# Fitting a nanobody to a Microvirus nonstructural protein

How does a binder cover a surface where oily and charged side chains lie close together? This site, on a nonstructural protein from an unclassified Microvirus, mixes tyrosines, valines and methionines with threonines and acidic residues, mostly along β-strands. A partner must bury the nonpolar parts while satisfying the polar groups it takes away from water.

Target sequence: MTKYLYAIHDKLAGIYSAPFALNPKTAQRTFDFMAKERNEQDCKDQRIVYLGMYDDETGTIVMTDTITEVYDLEKEWGRKHEN

Starting nanobody: QVQLVESGGGLVQAGGSLRLSCAASGSISKFPLMGWYRQAPGKQRELVAVIDSDDFTLYADSVEGRSTISSDNAKNTVYLQLSSLKPEDTAVYYCNAIVPSKTNKRKKDKYWGQGTQVTVSS

Predicted starting complex, target first:
């Protein structure tokens, strides 16, 4: 099965988290949970990026040519915490 | 061993639409992942969208809601429908495919097309 590799990029610190692989069917649910669990300041600094594909049957990774933002935690924190 | 040929680019006015096609040929059966990237002059190539063999998709935030990637497995073709086009979408669009290696099942090879130019006028 093809899974997608992601990382949290902290734009203030300039650091990427350890990569994590998700099933694309449920990845959005995981991202939404991350946005809910994070405080406002972390969400302002952080985004989720796509790194590449992971084949969980062969253990192979193919990295994308460029890191791509696929979830903006700042925008989603604002949406989920509307006043 | 695998050749990818993009088509469908051209000049279009802002707000318009284009459908890009990527036809794959060679000794292939099914792609674990295919995708579209784009490169504007003076910029790094960036991901637009990918589609896997189960038709699950991922889009860059910059094009979400304005693009649709799809596949026709019978024709070994992947499409990128672009809509609500903006001048900043002007770029060469490249097709990409990930193919299992014939000599090593734990390896995947990456193939690129030649690109098709999309120009969006204001």

Residues are numbered sequentially along each chain, not by an antibody scheme. Every structure and binding effect here is a computed estimate, and none has been measured. Each step is compared with the template, the best design so far.

## F56->N

Should F56->N, in CDR2, be considered a downgrade from the starting template? No, it is a predicted upgrade, and we carry it forward.

The phenylalanine lies against target P24 and K25, while its backbone hydrogen-bonds to target Y4. Asparagine keeps the backbone bond and the P24 contact and adds a hydrogen bond to K25. A small polar side chain may suit this lysine-bearing loop better than a ring.

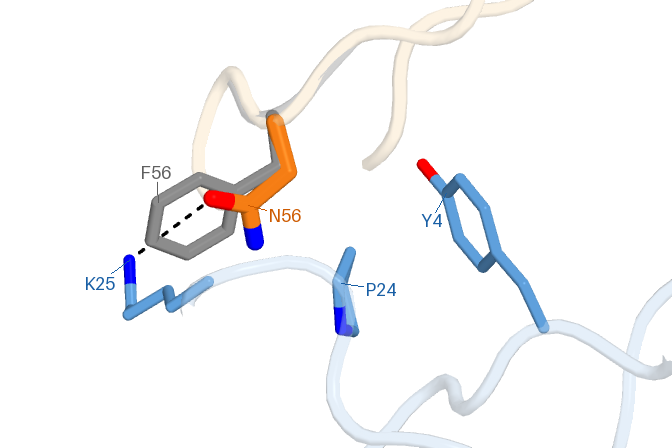
F56->N beside target Y4, P24 and K25, with the old side chain gray, the new one orange and target residues blue. These views use one predicted model apiece and draw its polar contacts as dashes; only those that persist from model to model count as bonds in the text.

## N56->R/L58->F

Would N56->R/L58->F tighten or loosen the grip? Loosen it greatly, by prediction, so the template stays.

In the template, CDR2's L58 nestles among target Y4, Y6, Y50 and V70. The variant has no reliable modelled pose, so we cannot read its contacts. Phenylalanine might crowd that cluster, or arginine might repel target K25.

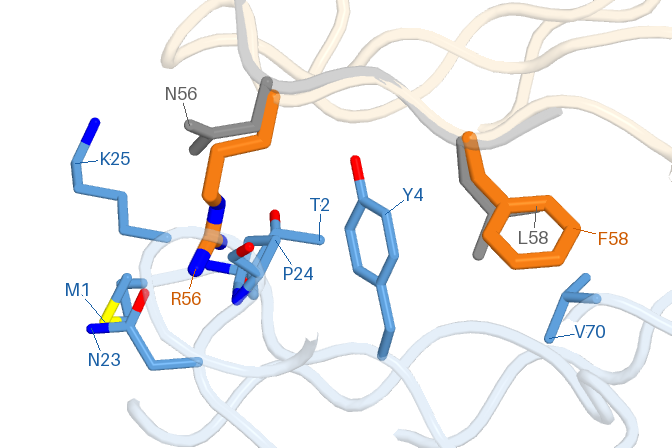
N56->R/L58->F laid onto the template's pose, near target Y4, P24, K25 and V70.

## L58->I/K108->W

Does L58->I/K108->W leave binding better or worse? Worse, the prediction says, and we keep neither replacement.

Isoleucine retains target Y4 and Y50 but loses Y6 and V70, and the backbone bond from binder N56 disappears. In CDR3, tryptophan reaches target M53 but gives up the lysine's salt bridge to target D55. Either replacement could account for the decline.

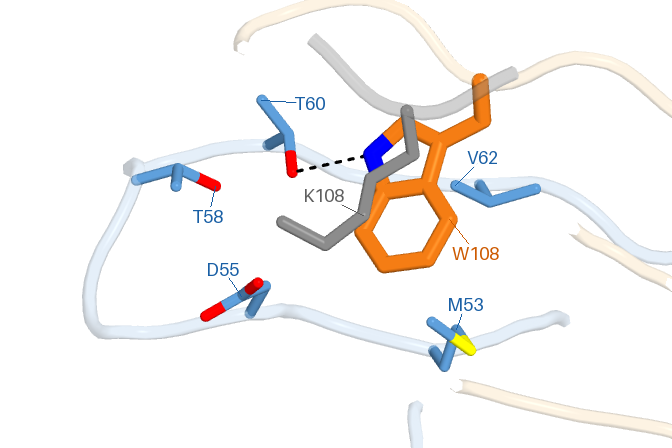
K108->W among target M53, D55, T58, T60 and V62.

## Y59->A

Does binding survive Y59->A intact? Yes, it is computed to be about the same, and the template stands.

Tyrosine and alanine alike only graze target V70 from this CDR2 position, so the ring probably contributes little to the interface.

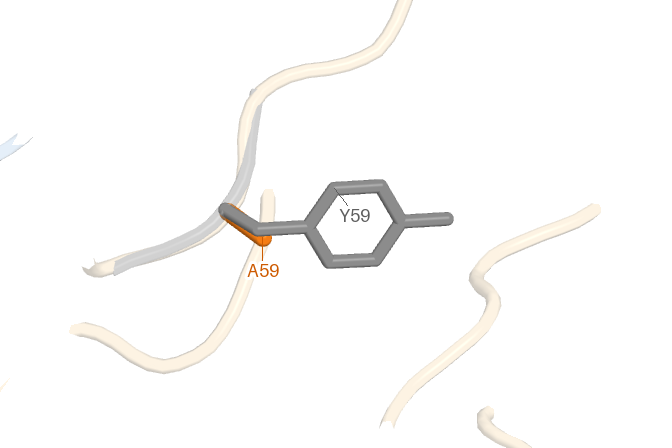
Y59->A, with no target residue close enough to be drawn.

## P32->D

Is the target held more firmly after P32->D? Yes, more firmly in the prediction, and this becomes the template.

The CDR1 proline merely brushes target T2 and M53, whereas aspartate settles against M53. Closer packing may help, but the contacts explain the gain poorly: the new charge lies near the equally negative target D55, and binder N56 loses its hydrogen bond to target K25. That bond is evidently dispensable.

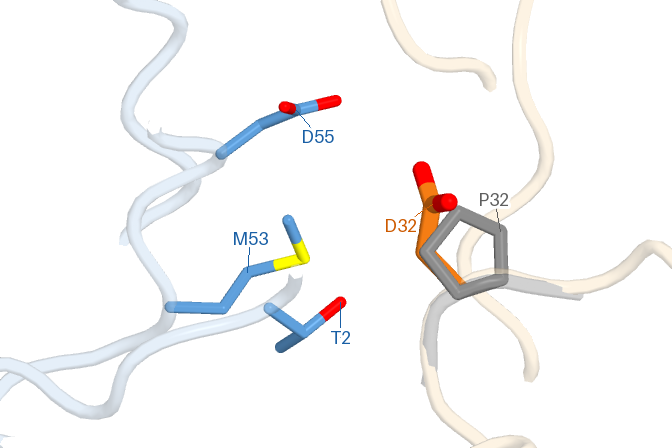
P32->D near target T2, M53 and D55.

## N56->W

Does the N56->W variant gain or lose affinity? It loses predicted affinity, so asparagine stays.

Tryptophan makes the same contacts, with target Y4, P24 and K25, and these do not explain the loss. Still, both phenylalanine and tryptophan trail asparagine here, suggesting that this spot offers no reward for aromatic bulk.

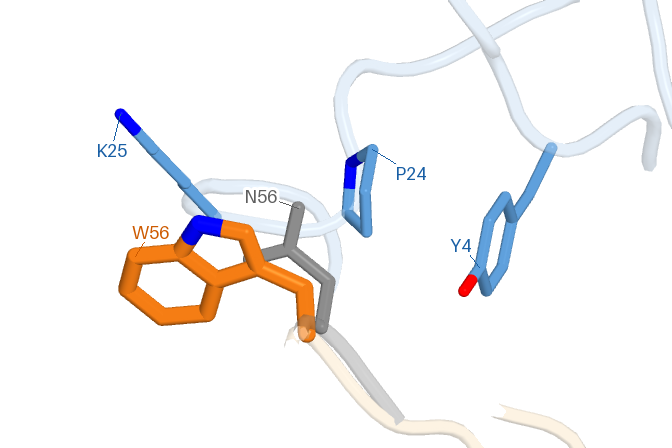
N56->W beside target Y4, P24 and K25.

## K105->R

Should we count K105->R as a downgrade? No, the prediction makes it a lateral move, and we keep the lysine.

Both side chains are long and positive, and both just skim target T58 and T60 from CDR3. Little changes for the target.

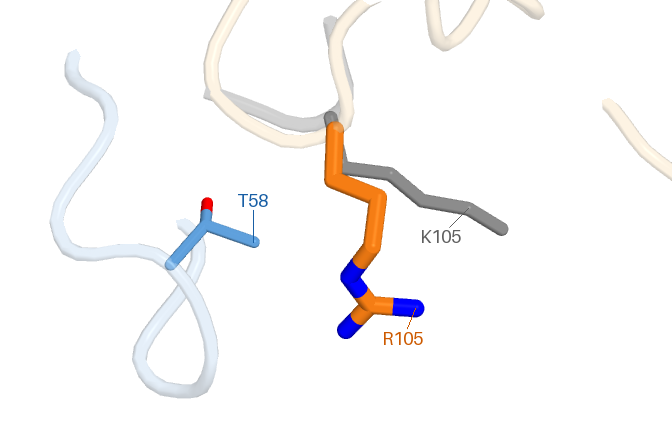
K105->R near target T58.

## L33->F

Would L33->F tighten the grip or loosen it? It is expected to loosen it sharply, and is dropped.

CDR1's leucine rests on target Y4 and M53. Phenylalanine touches both and adds T2, but binder V50 loses target Y4, and binder R106 loses its backbone bond to target T60. The larger ring may wedge apart a surface that already fits.

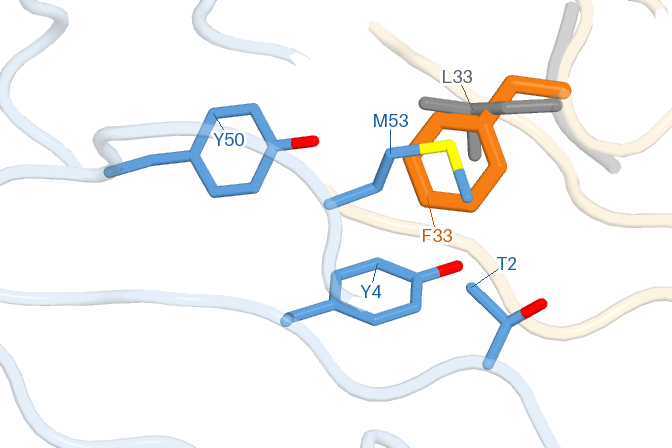
L33->F among target T2, Y4, Y50 and M53.

## R106->N

Is binding better or worse with R106->N? Neither; modelled binding looks about equal, and the template is unchanged.

This CDR3 arginine hydrogen-bonds to the backbone of target T58, while its own backbone bonds to target T60. Asparagine keeps only the latter, so the side-chain bond seems to be worth little.

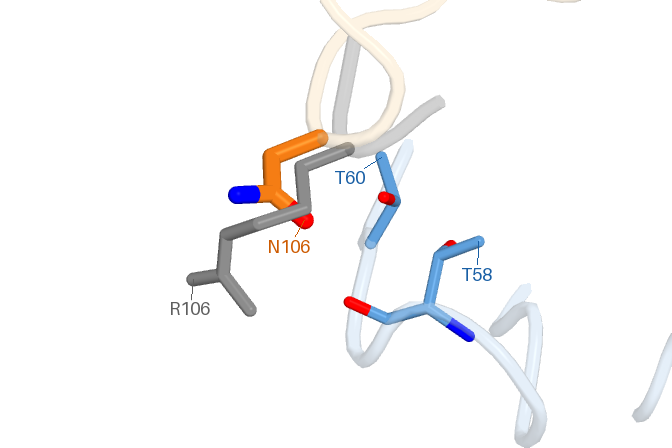
R106->N beside target T58 and T60.

## K108->E

Does binding come through K108->E intact? No, it is predicted to weaken severely, and lysine stays.

Glutamate still lies on target T60 and V62, but the salt bridge to target D55 is gone, and binder V50 and N56 lose contacts with target Y4. Replacing a positive partner for D55 with a negative one is the likely cause.

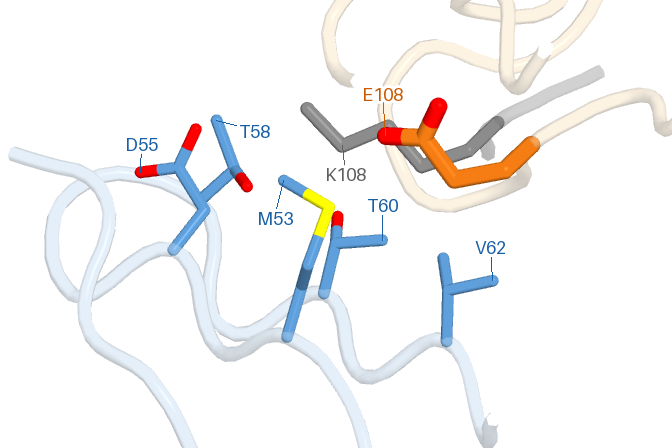
K108->E among target M53, D55, T58, T60 and V62.

## L58->V

Does L58->V hold the target more firmly than the template does? No, much less firmly by computation, so we discard it.

Valine, a carbon shorter, reaches target Y4 and Y50 but not Y6 or V70. Binder V50 and N56 also lose contacts with Y4. An underfilled cluster may unsettle the neighbouring parts of CDR2.

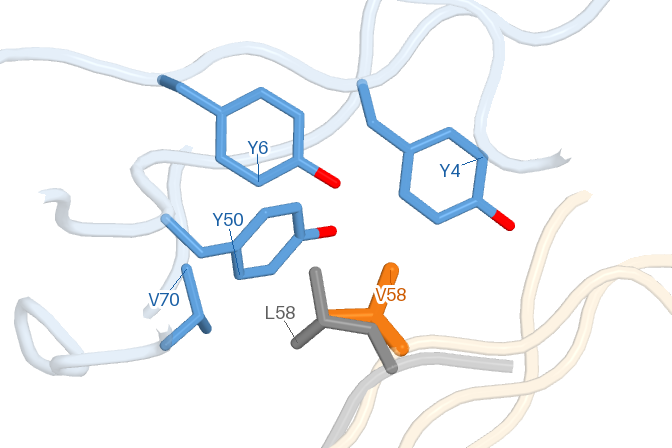
L58->V among target Y4, Y6, Y50 and V70.

## V50->I/L58->Y

Does V50->I/L58->Y gain affinity or lose it? It loses a great deal of predicted affinity, and neither replacement is kept.

In CDR2, isoleucine adds target Y50 to the valine's contact with Y4. The tyrosine keeps target V70 and hydrogen-bonds to the backbone of target E69, but abandons Y4, Y6 and Y50. Backbone bonds from binder N56 to target Y4 and from binder D61 to target E69 both vanish. A poorly fitting tyrosine is plausible, though the isoleucine may share the blame.

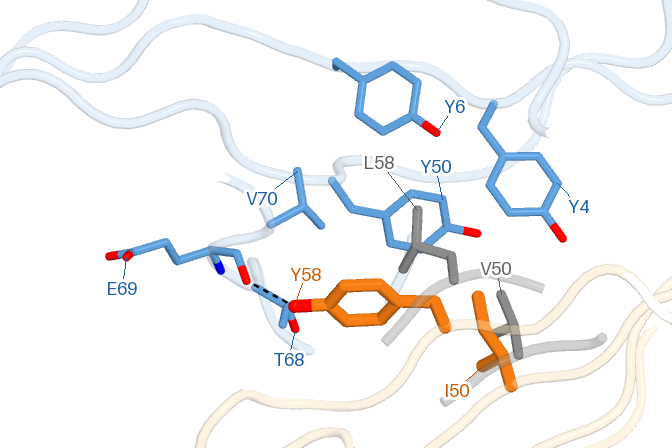
V50->I/L58->Y near target Y4, Y6, Y50, T68, E69 and V70.

## I28->D/D52->T

Is I28->D/D52->T a downgrade? No, it is an upgrade in predicted binding, and both replacements enter the template.

Position 28, in CDR1, has no consistent target contact before or after. In CDR2, the aspartate's hydrogen bond to target Y4 gives way to threonine packing against T2 and Y4. Burying an uncharged side chain may cost less, although this step alone cannot divide the credit.

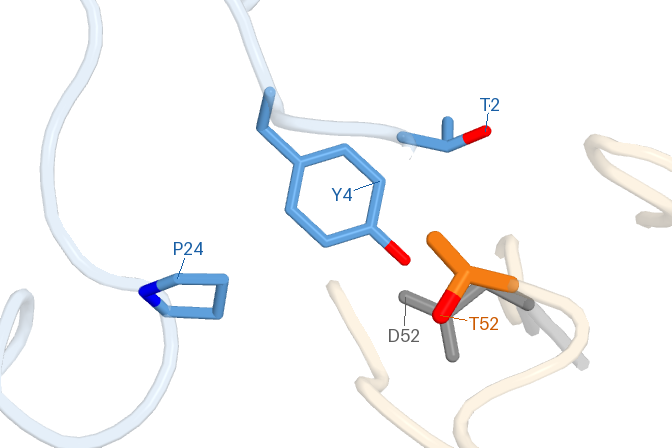
D52->T near target T2, Y4 and P24.

## T52->P

Would T52->P tighten or loosen the hold? Loosen it considerably, according to the prediction, so threonine remains.

Proline touches the same target residues, T2 and Y4, but binder L33 loses contact with Y4. Proline restricts the backbone and lacks an amide hydrogen, so it may distort CDR2 and disturb its neighbours.

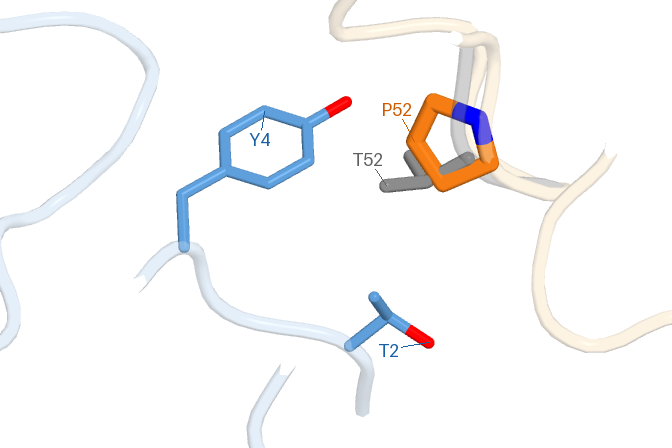
T52->P beside target T2 and Y4.

## L58->I

Does L58->I alone leave binding better or worse? Far worse in the model, and we keep leucine.

Here isoleucine touches target Y4, Y6 and Y50 but misses V70. It has the same atoms as leucine, yet branches nearer the backbone, as valine does. Shape therefore seems to matter here as well as greasiness.

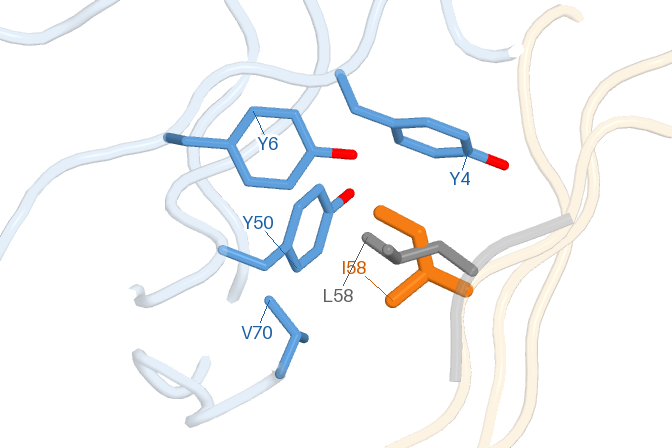
L58->I among target Y4, Y6, Y50 and V70.

## F31->I/T57->P

Does binding survive F31->I/T57->P? Yes, it is predicted to be essentially intact, and the template stays as it is.

Neither side chain at CDR1 position 31 makes lasting target contact, and both at CDR2 position 57 only brush target Y4. These peripheral positions appear tolerant.

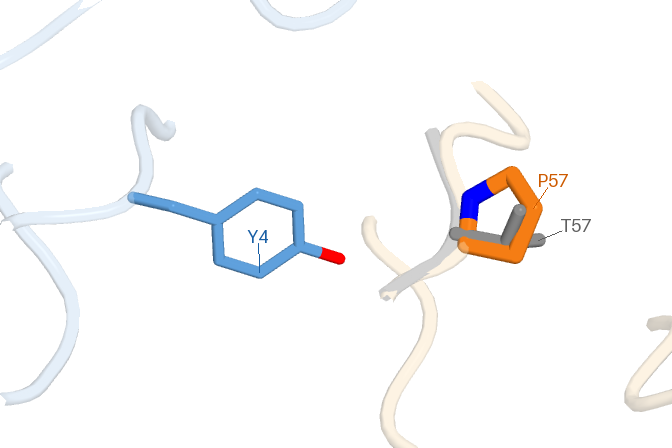
T57->P near target Y4.

## T52->D

Is the target bound more firmly with T52->D? No, less firmly in the prediction, so we retain threonine.

Aspartate regains its hydrogen bond to target Y4 and packs against it, but loses T2. Because binder D28 remains, this reversal isolates position 52 and shows that threonine helps in its own right. The hydrogen bond probably does not repay the cost of pulling a carboxylate out of water.

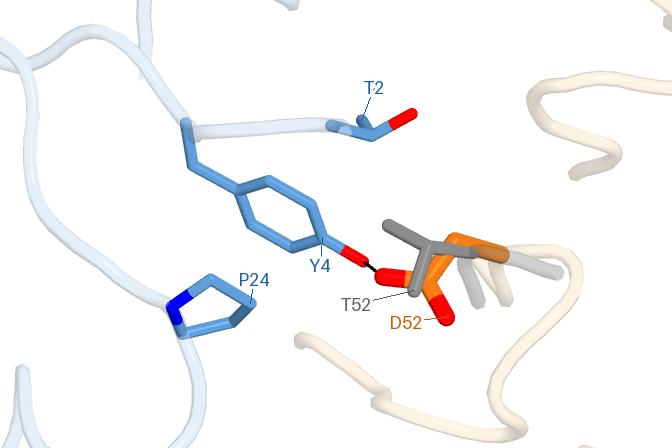
T52->D near target T2, Y4 and P24.

## What the target wants

The best design carries I28->D/P32->D/D52->T/F56->N. It is predicted to bind far better than the start, with a confidently modelled interface.

Final nanobody: QVQLVESGGGLVQAGGSLRLSCAASGSDSKFDLMGWYRQAPGKQRELVAVITSDDNTLYADSVEGRSTISSDNAKNTVYLQLSSLKPEDTAVYYCNAIVPSKTNKRKKDKYWGQGTQVTVSS

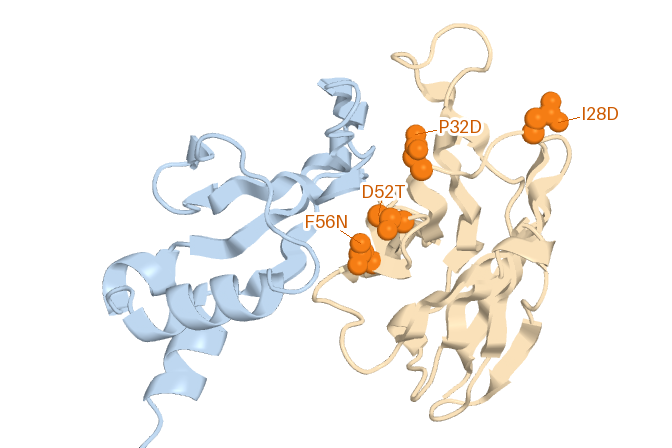
The final complex, with the target pale blue, the binder pale orange and the side chains that differ from the start as orange spheres.

The predictions favor a closely fitted nonpolar center. Binder position 58 wants leucine, spanning target Y4, Y6, Y50 and V70, and position 33 prefers leucine to phenylalanine against target Y4 and M53. Around these, the predictions favor threonine at 52, asparagine at 56, aspartate at 32 for unclear reasons, and lysine at 108 to pair with target D55.

Other binder contacts are untested but present in the final model: L47 on target Y50 and T68, I98 on target M53 and V62, D61's backbone bond to target E69, and K110's salt bridge to target D65. Binder positions 31, 57, 59, 105 and 106 tolerate the replacements tried, and any benefit from D28 is unproven.

The predictions argue against β-branched side chains at 58, aromatic rings at 33 or 56 and probably at 58, proline or aspartate at 52, and a negative charge at 108.